# Minibinder design review: serine/threonine-protein kinase RsbW

The target is the serine/threonine-protein kinase RsbW from Pseudonocardia.

Target sequence: MFEQTGSPPGPPGPRDGTMPGTAWGIRVPGEAWTVGLVRGALRVWLGTVGWADGHTDDIVTATVEALIHALQHAHPTRIEGGPLWLEAGVVASPGSRHVEIALRPGGATSADELPAPVRDLTAAVDVHPTDGPAWDSHVLLRSHPNP

Starting binder: QFLFLSAEDFEKIFTEAFKVLNSREDKAEIPIDGRTVKVRQREGDIEVTISHGDERFVFEFWNP

Co-folded model of the target and the binder:
């Protein structure tokens, strides 16, 4: 019952070009303990898709920093620690692959509001508004490409 | 008891969740550090329930 707290818009999707069988999503309560859950899921997943260790550390760190930011700034009333959605996938390009991570709500209106590691450890960060309040944004991270 | 799991515990949970996703079983139960973790596949989603005594936490993930 608790999991059915309304009819939210679908989770933010990875971009077109996601490799089959590499995409997944998770919906968690907006509570601090979920940081460890998301970190663990990302590391298991990236190991499964064969991502290099150093590149894994970068995207995991960037994603965790974005998640911590969302926990602090999304749902500002914090009555219930509203839900967070994360989706992840691997996108293929000629000769390379990159990871895309989507997080909602982002708790930010621009990439500059996010902690510096989010931008510093990724190839791109985009923040897109939704129809809702300003903190209810989509944060999209793109890893540096990996062969 | 309050839910404080280590990163290693979450790795075990997700390893088992991905196994359920890739098998024909609809569910599994895994004891982790005195907690019961149920992994259940339903309608394309994986539901994970972590229970200890009267406390439980539910989250879900999917493979689109």
């Amino acid at each position: 019952m608790f999991e059915q707290t309304g009819s939210p818009p679908g989770p933010p999707g990875p971009r077109d070009g996601t490799m089959p069988g590499t995409a997944w999503g998770i919906r968690v309560p907006g509570e601090a303990w979920t940081v460890g859950l998301v970190r663990g899921a990302l590391r298991v997943w990236l190991g499964t898709v064969g991502w290099a260790d150093g590149h894994t550390d970068d995207i995991v760190t960037a994603t965790v920093e974005a998640l911590i930011h969302a926990l602090q700034h999304a749902h500002p009333t914090r009555i219930e620690g509203g839900p967070l959605w994360l989706e992840a996938g691997v996108v293929a390009s000629p000769g390379s692959r990159h990871v895309e991570i989507a997080l909602r709500p982002g708790g930010a209106t621009s990439a500059d509001e996010l902690p510096a590691p989010v931008r510093d450890l990724t190839a791109a960060v985009d923040v897109h508004p939704t129809d809702g309040p300003a903190w209810d944004s989509h944060v999209l991270l793109r890893s540096h490409p990996n062969p | 008891q309050f839910l404080f799991l280590s990163a290693e515990d979450f790795e075990k949970i997700f390893t088992e969740a991905f196994k359920v996703l890739n098998s024909r079983e609809d569910k599994a139960e895994i004891p982790i550090d005195g907690r019961t973790v149920k992994v259940r596949q339903r309608e394309g989603d994986i539901e994970v329930t972590i229970s200890h005594g009267d406390e439980r936490f539910v989250f879900e993930f999917w493979n689109p």

All structures and binding effects here are computational predictions, and none has been measured.

## Round 1: D45V, V58S, W62H

The starting binder is the reference. It has no reliable placement on the target, so no contacts can be assigned to D45 in its third strand or V58 and W62 in its fourth. For D45V, V58S and W62H together, the predicted result is rough parity with the reference.

The binder's H62 lies against target G25, pairs with its backbone and hydrogen-bonds to target E87. V45 and S58 make no lasting contact. The swaps are not kept.

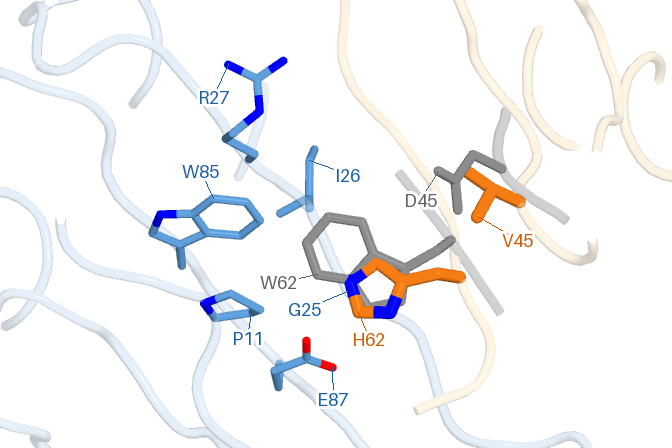
W62H and D45V with target G25, R27, W85 and E87; in close-ups, old side chains are gray, new ones orange and target residues blue. Here and below, any dashes link polar atoms that lie close in one sampled model; the text goes by what most predictions agree on, which may be fewer bonds.

## Round 2: F57W, V58S, P64V

F57W and V58S change the binder's fourth strand and P64V its last residue, none with known contacts. Introducing them keeps predicted affinity about where it is.

The binder's W57 meets target W33, and S58 grazes target P29 and W33. V64 rests on target A23 and W24, with a backbone hydrogen bond to A23. These contacts bring no clear advantage, and the reference stands.

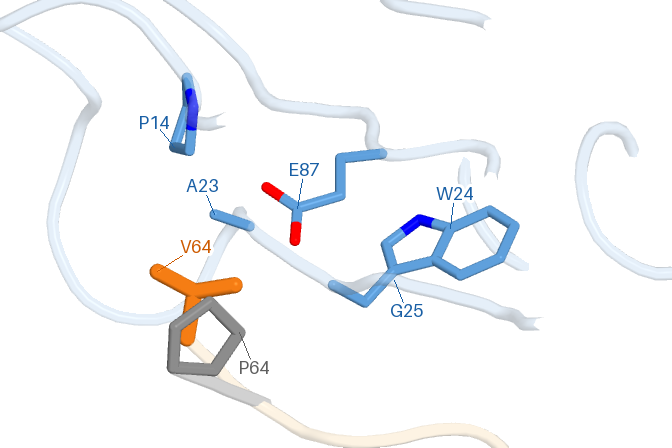
P64V with target P14, A23, W24, G25 and E87.

## Round 3: F18L, F59H, E60R

The binder's F18 is in its helix, and F59 and E60 are in the fourth strand, all without established partners. The combination of F18L, F59H and E60R is expected to weaken binding.

The variant has no dependable pose either. It gives up hydrophobic surface and reverses a charge, but no contacts show which matters. It is dropped.

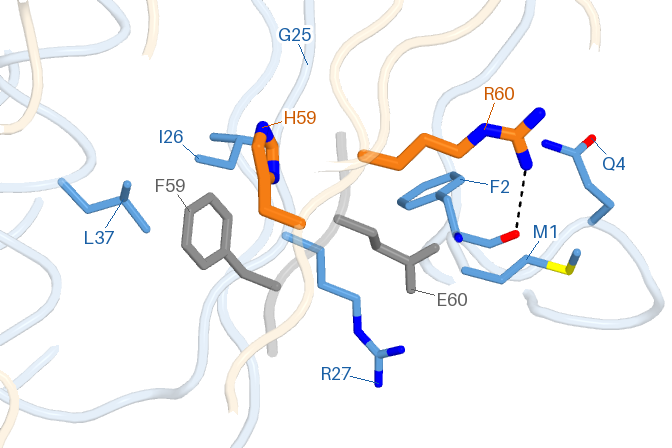
F59H and E60R with target G25, I26, R27 and L37.

## Round 4: W62H

W62H now comes alone, shrinking a fourth-strand ring whose contacts in the reference are unknown. Once it is in the sequence, predicted affinity is lower.

The placement stays uncertain, so contacts cannot explain the loss. Histidine alone does not reproduce the pose of round 1, and the swap is set aside.

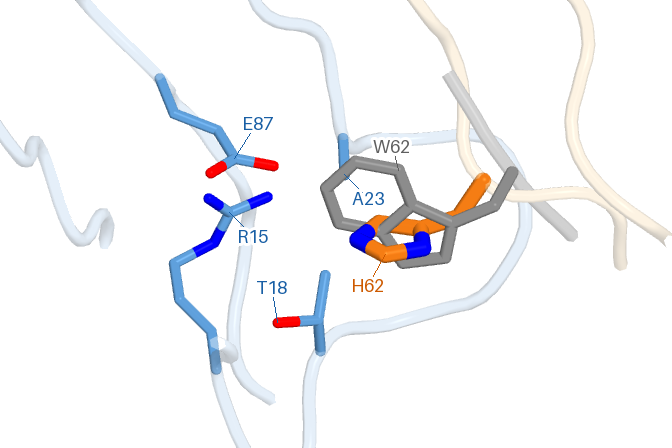
W62H, with the old binder laid onto the new pose, and target R15, T18, A23 and E87.

## Round 5: F14K, E47M, F61R

F14K and F61R put positive charges in the binder's helix and fourth strand, while E47M removes a negative one from the third strand. The old residues have no assignable contacts. In the prediction, this binder underperforms the reference.

Again no trustworthy pose emerges. Replacing phenylalanines with charged residues could harm the fold or the binding face, and the start remains the reference.

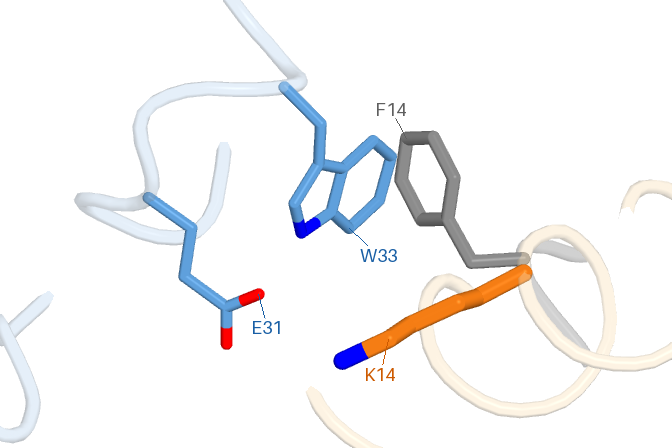
F14K, with the old binder laid onto the new pose, and target E31 and W33.

## Round 6: F10V

F10V trades a large ring in the binder's helix, with no known partner, for a short branched side chain. The computed result for binding is a gain over the reference.

The binder now has a defined pose, with V10 against L37 and G40 of a target helix. Glycine has no side chain and lets a neighboring helix approach closely, so valine probably fits where phenylalanine holds the surfaces apart. The F10V design becomes the reference.

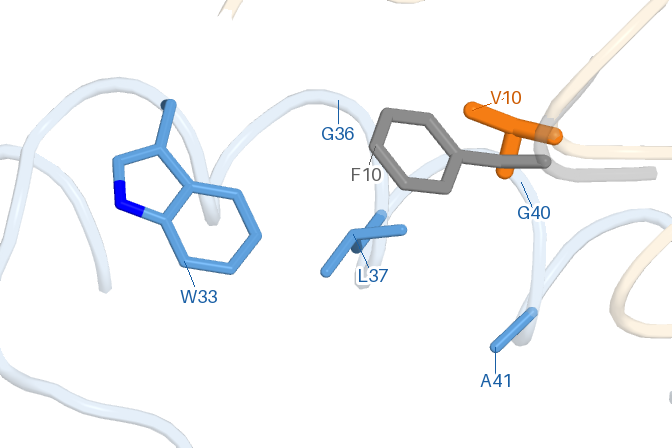
F10V with target W33, G36, L37, G40 and A41.

## Round 7: F14Y, F57I, W62E

The binder's F14 sits among target I26, L37, A41 and V44, and F57 touches target W33. W62 covers target P11, G25, I26, R27 and W85, hydrogen-bonding to E87 and the G25 backbone. Introducing F14Y, F57I and W62E sharply lowers predicted affinity.

The defined pose is lost. Tyrosine brings a hydroxyl to a hydrophobic patch, and glutamate puts a like charge near target E87. Either could be responsible, and none of the swaps is kept.

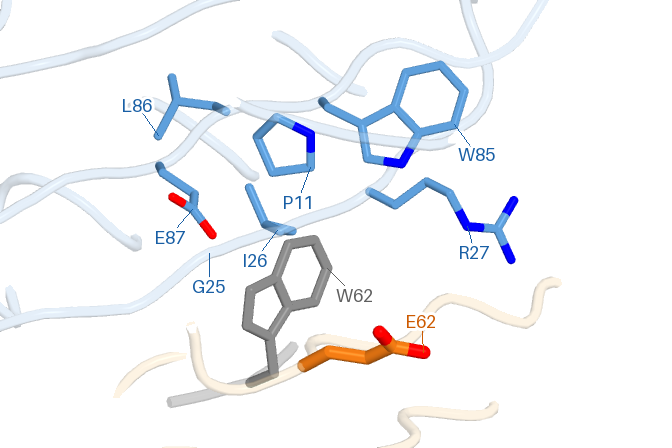
W62E, with the variant laid onto the earlier design's pose, and target G25, R27, W85 and E87.

## Round 8: F61L, P64L

The binder's F61 touches target W24, and P64 touches target A23 and W24. F61L with P64L is expected to improve binding greatly.

L61 reaches target I26 as well as W24. L64 keeps proline's partners, adds target P14 and E87, and forms a backbone hydrogen bond with A23. Unlike proline, leucine has a backbone NH to donate, which may extend the pairing between binder and target strands. The swaps share the credit, and both enter the reference.

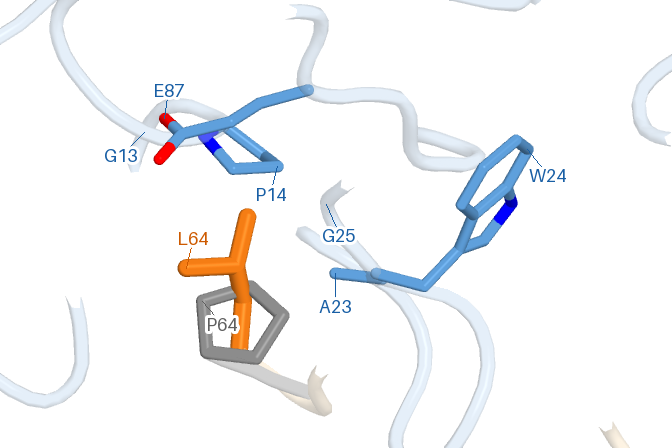
P64L with target P14, A23, W24 and E87.

## Round 9: F57L, V58R

The binder's F57 leans on target W33, while V58 only brushes target P29 and W33. With F57L and V58R in the sequence, predicted affinity is essentially unchanged.

L57 still meets W33, and R58 skims P29. Elsewhere, binder F18 gains target A41 and binder L3 loses W33. A ring seems unnecessary at position 57, but the reference stays.

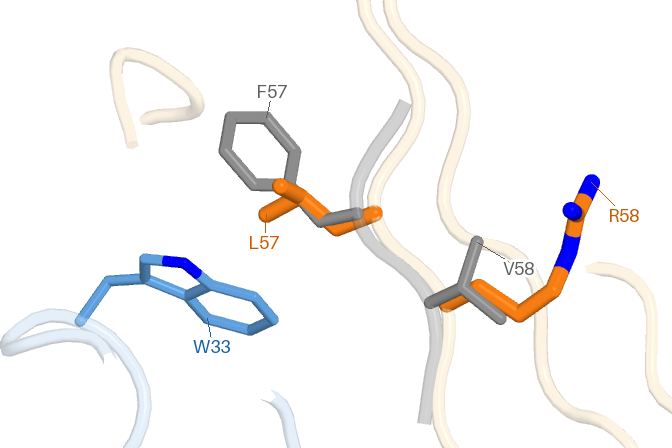
F57L and V58R with target W33.

## Round 10: L3A, F18V, F59Y

The binder's L3, in a loop, touches target W33. F18 contacts target W24, V44 and W45, and F59 contacts target I26, V28 and L37. With L3A, F18V and F59Y, the modelled binder falls far short of the reference.

It no longer settles into a reliable pose. Valine may be too short to span F18's partners, and tyrosine's hydroxyl may suit F59's nonpolar surroundings poorly. The effects cannot be separated, and all are discarded.

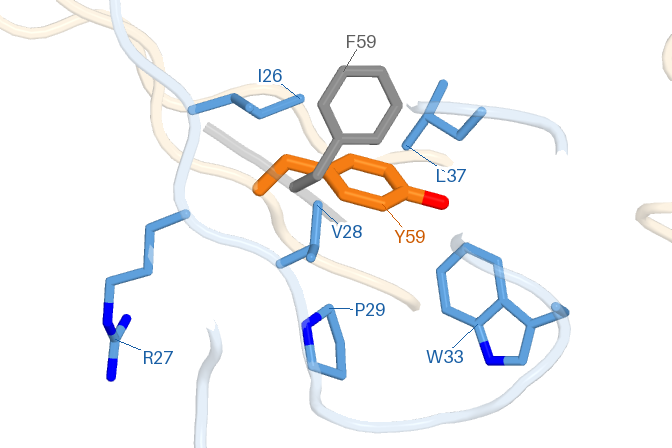
F59Y with target I26, V28, W33 and L37.

## Round 11: F14K, F18I, L61F

The binder's F14 and F18 together cover target W24, I26, L37, A41, V44 and W45, while L61 meets W24 and I26. For F14K, F18I and L61F, the predicted result is a large loss relative to the reference.

The placement becomes uncertain. Burying lysine among hydrophobic residues is a plausible cause, though the variant also loses the ring at 18 and undoes part of round 8. The reference is retained.

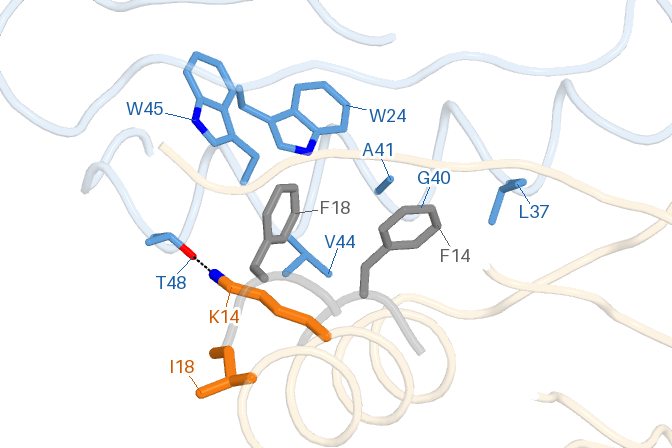
F14K and F18I with target W24, L37, A41, V44 and W45.

## Round 12: I50F

The binder's I50, in the third strand, makes only glancing contact with target L37. Introducing I50F lowers predicted affinity.

F50 reaches target W33, and binder F18 picks up target A41. These added contacts do not explain the loss, though the larger ring might strain the binder's own packing. I50 stays.

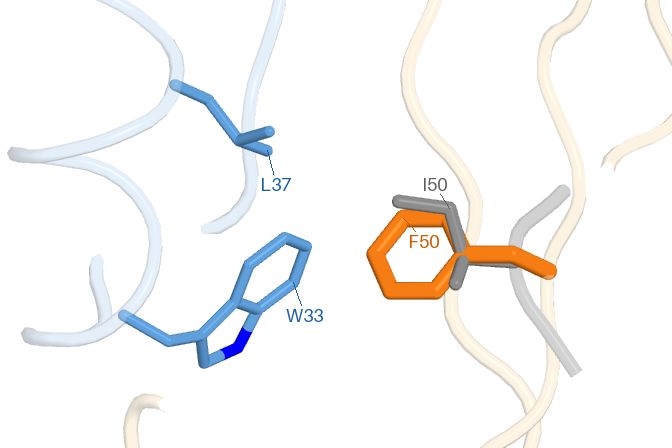
I50F with target W33 and L37.

## Round 13: F57V, E60K

The binder's F57 contacts target W33. E60 lies along target R27, forming both a backbone hydrogen bond and a salt bridge with it. F57V with E60K is expected to weaken binding.

V57 still touches W33, and binder F18 and W62 gain target A41 and P11, respectively. K60 keeps the backbone bond but places a positive charge beside R27. Turning attraction into repulsion is the likely cost, and neither swap is adopted.

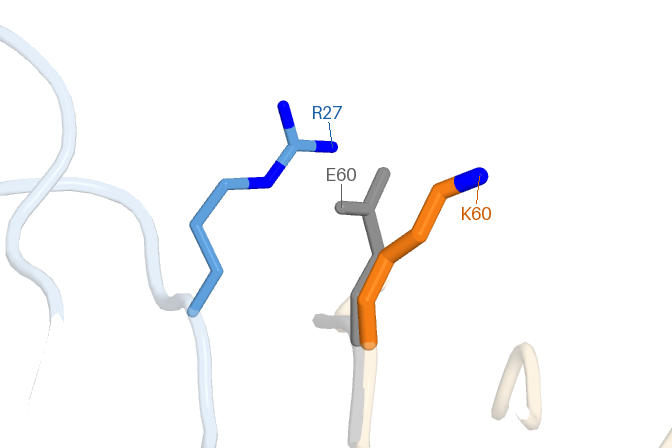
E60K with target R27.

## Round 14: E11R, L64K

The binder's E11, in the helix, touches target V44. L64 contacts target P14, A23, W24 and E87 and bonds to the A23 backbone. Once E11R and L64K are in, predicted affinity is about the same.

R11 still meets V44, suggesting that the sign of this charge matters little. K64 loses P14 and W24 but keeps E87, A23 and the backbone bond, which may count for more than the side chain. The reference is unchanged.

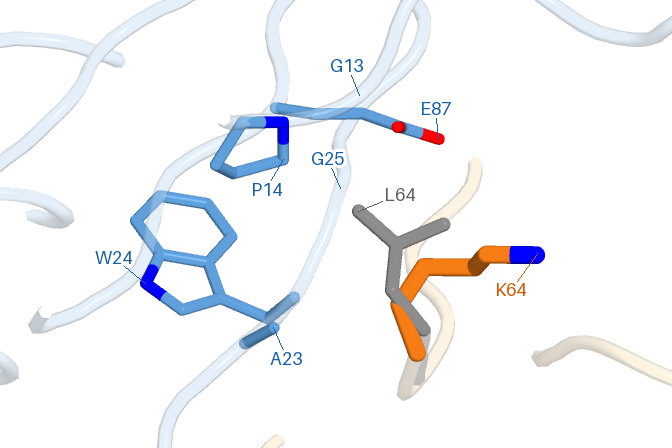
L64K with target P14, A23, W24 and E87.

## Round 15: V58S

The binder's V58 lies at the fringe of target P29 and W33. With V58S alone, the binder is predicted to perform like the reference.

S58 just brushes P29. Binder F18 gains target A41, while binder E60 loses some contact with target R27. Position 58 appears to contribute little, and valine stays.

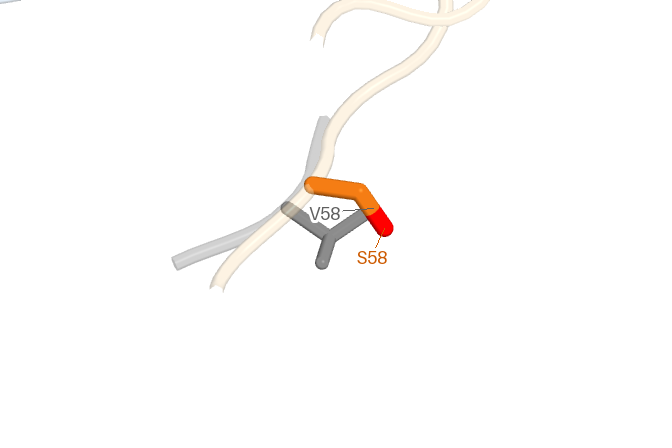
V58S, with no target residue close enough to be drawn.

## Round 16: R40E

R40E reverses a charge in the binder's second strand, where arginine has no persistent target contact. The computed result is near parity with the reference.

E40 finds no partner either, as expected of a position away from the interface. The swap is not carried forward.

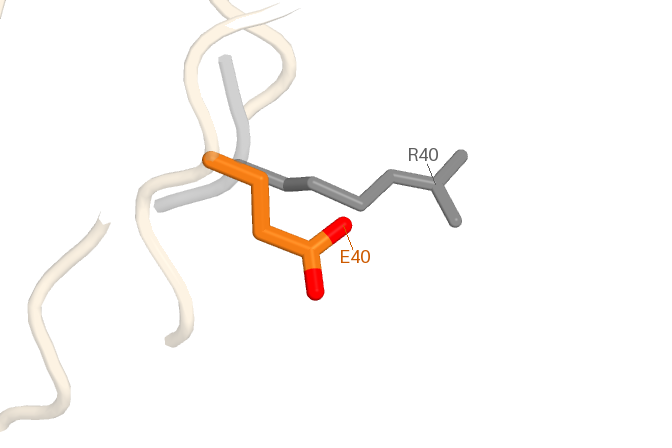
R40E, with no target residue close enough to be drawn.

## Round 17: F57V

F57V now comes alone, shrinking the binder side chain that rests on target W33. Introducing it keeps predicted affinity roughly level.

V57 holds on to W33, with the same shifts at binder F18 and E60 as in round 15. This points to E60K as the source of the loss in round 13. The reference stands.

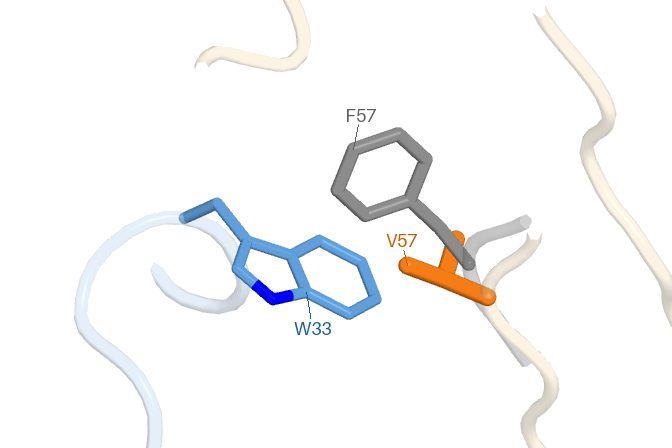
F57V with target W33.

## Round 18: V10A, F14Y, T15I

In the binder's helix, V10 meets target L37 and G40, F14 meets target I26, L37, A41 and V44, and T15 grazes V44. V10A, F14Y and T15I together are expected to weaken binding severely.

A10 only skims target G36, L37 and G40. Y14 trades I26 and L37 for target W24, and binder F18 loses target V44 and W45. Although I15 now rests on V44 and binder E11 gains G40, the helix seems to have slipped from its hydrophobic seat. No single swap can be blamed, and none is kept.

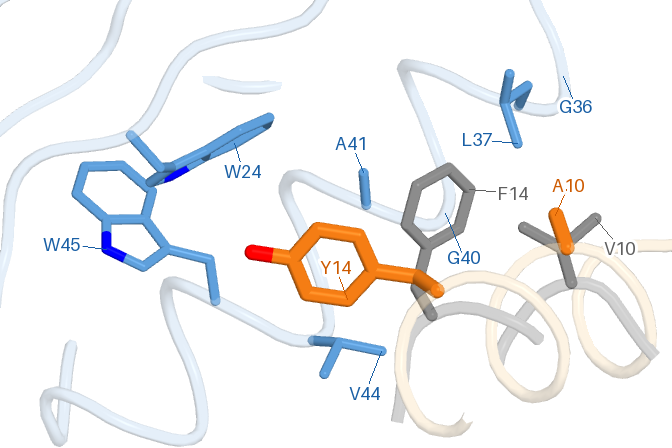
F14Y and V10A with target W24, L37, G40, A41 and V44.

## Round 19: F14M, F57K, W62H

The binder's F14 contacts target I26, L37, A41 and V44, and F57 contacts target W33. W62 spans target G25, I26, R27 and W85 and pairs with the G25 backbone. With F14M, F57K and W62H in the sequence, predicted affinity is higher.

M14 stays against L37 and A41, while K57 keeps W33 and adds a salt bridge to target E31. H62 retains only G25, including the backbone bond. Binder F18 gains A41, L64 gains G25, and L3 loses W33.

The salt bridge and methionine's flexible, nonpolar chain may both help, but neither is tested alone. W62H by itself is unfavorable in the starting binder, so its role is unclear. All are carried forward.

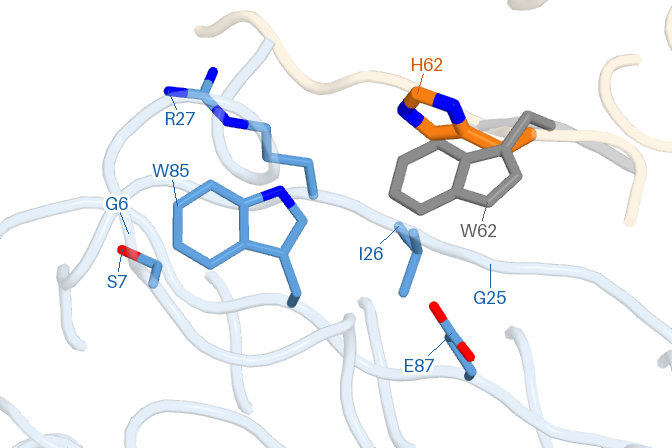
W62H with target G25, I26, R27, W85 and E87.

## What the predictions favor

The best design is that of round 19, carrying F10V, F14M, F57K, F61L, W62H and P64L. It has a confidently modelled interface and is predicted to bind far better than the start.

Final binder: QFLFLSAEDVEKIMTEAFKVLNSREDKAEIPIDGRTVKVRQREGDIEVTISHGDERKVFELHNL

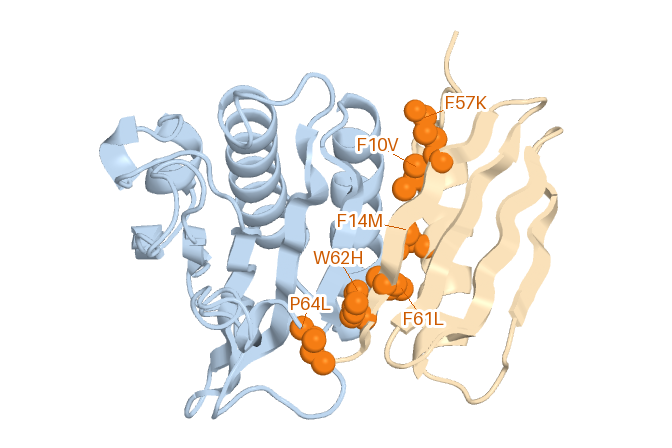
The whole final complex, with the target pale blue, the binder pale orange and side chains that differ from the start as orange spheres.

The predictions favor a binder that lays a hydrophobic helix face against the target's helix. Binder position 10 suits a compact residue such as valine, opposite target G36, L37 and G40. Position 14 suits methionine or phenylalanine against target L37 and A41, and position 18 suits phenylalanine against target W24, A41, V44 and W45.

They also favor a strand paired with the target's backbone, through binder positions 60, 62 and 64 opposite target R27, G25 and A23. Binder F59 and L61 supply hydrophobic cover for target W24, I26, V28 and L37. The preferred charges are complementary: glutamate at 60 for target R27, and possibly lysine at 57 for target E31. Binder positions 11, 40 and 58 appear tolerant, and 64 accepts leucine or lysine.

The clearest things to avoid are phenylalanine at binder positions 10 and 50 and a positive charge at 60. Tyrosine or lysine at 14, smaller residues at 18, polar rings at 59, alanine at 10 and glutamate at 62 also look risky, though each appears only alongside other swaps.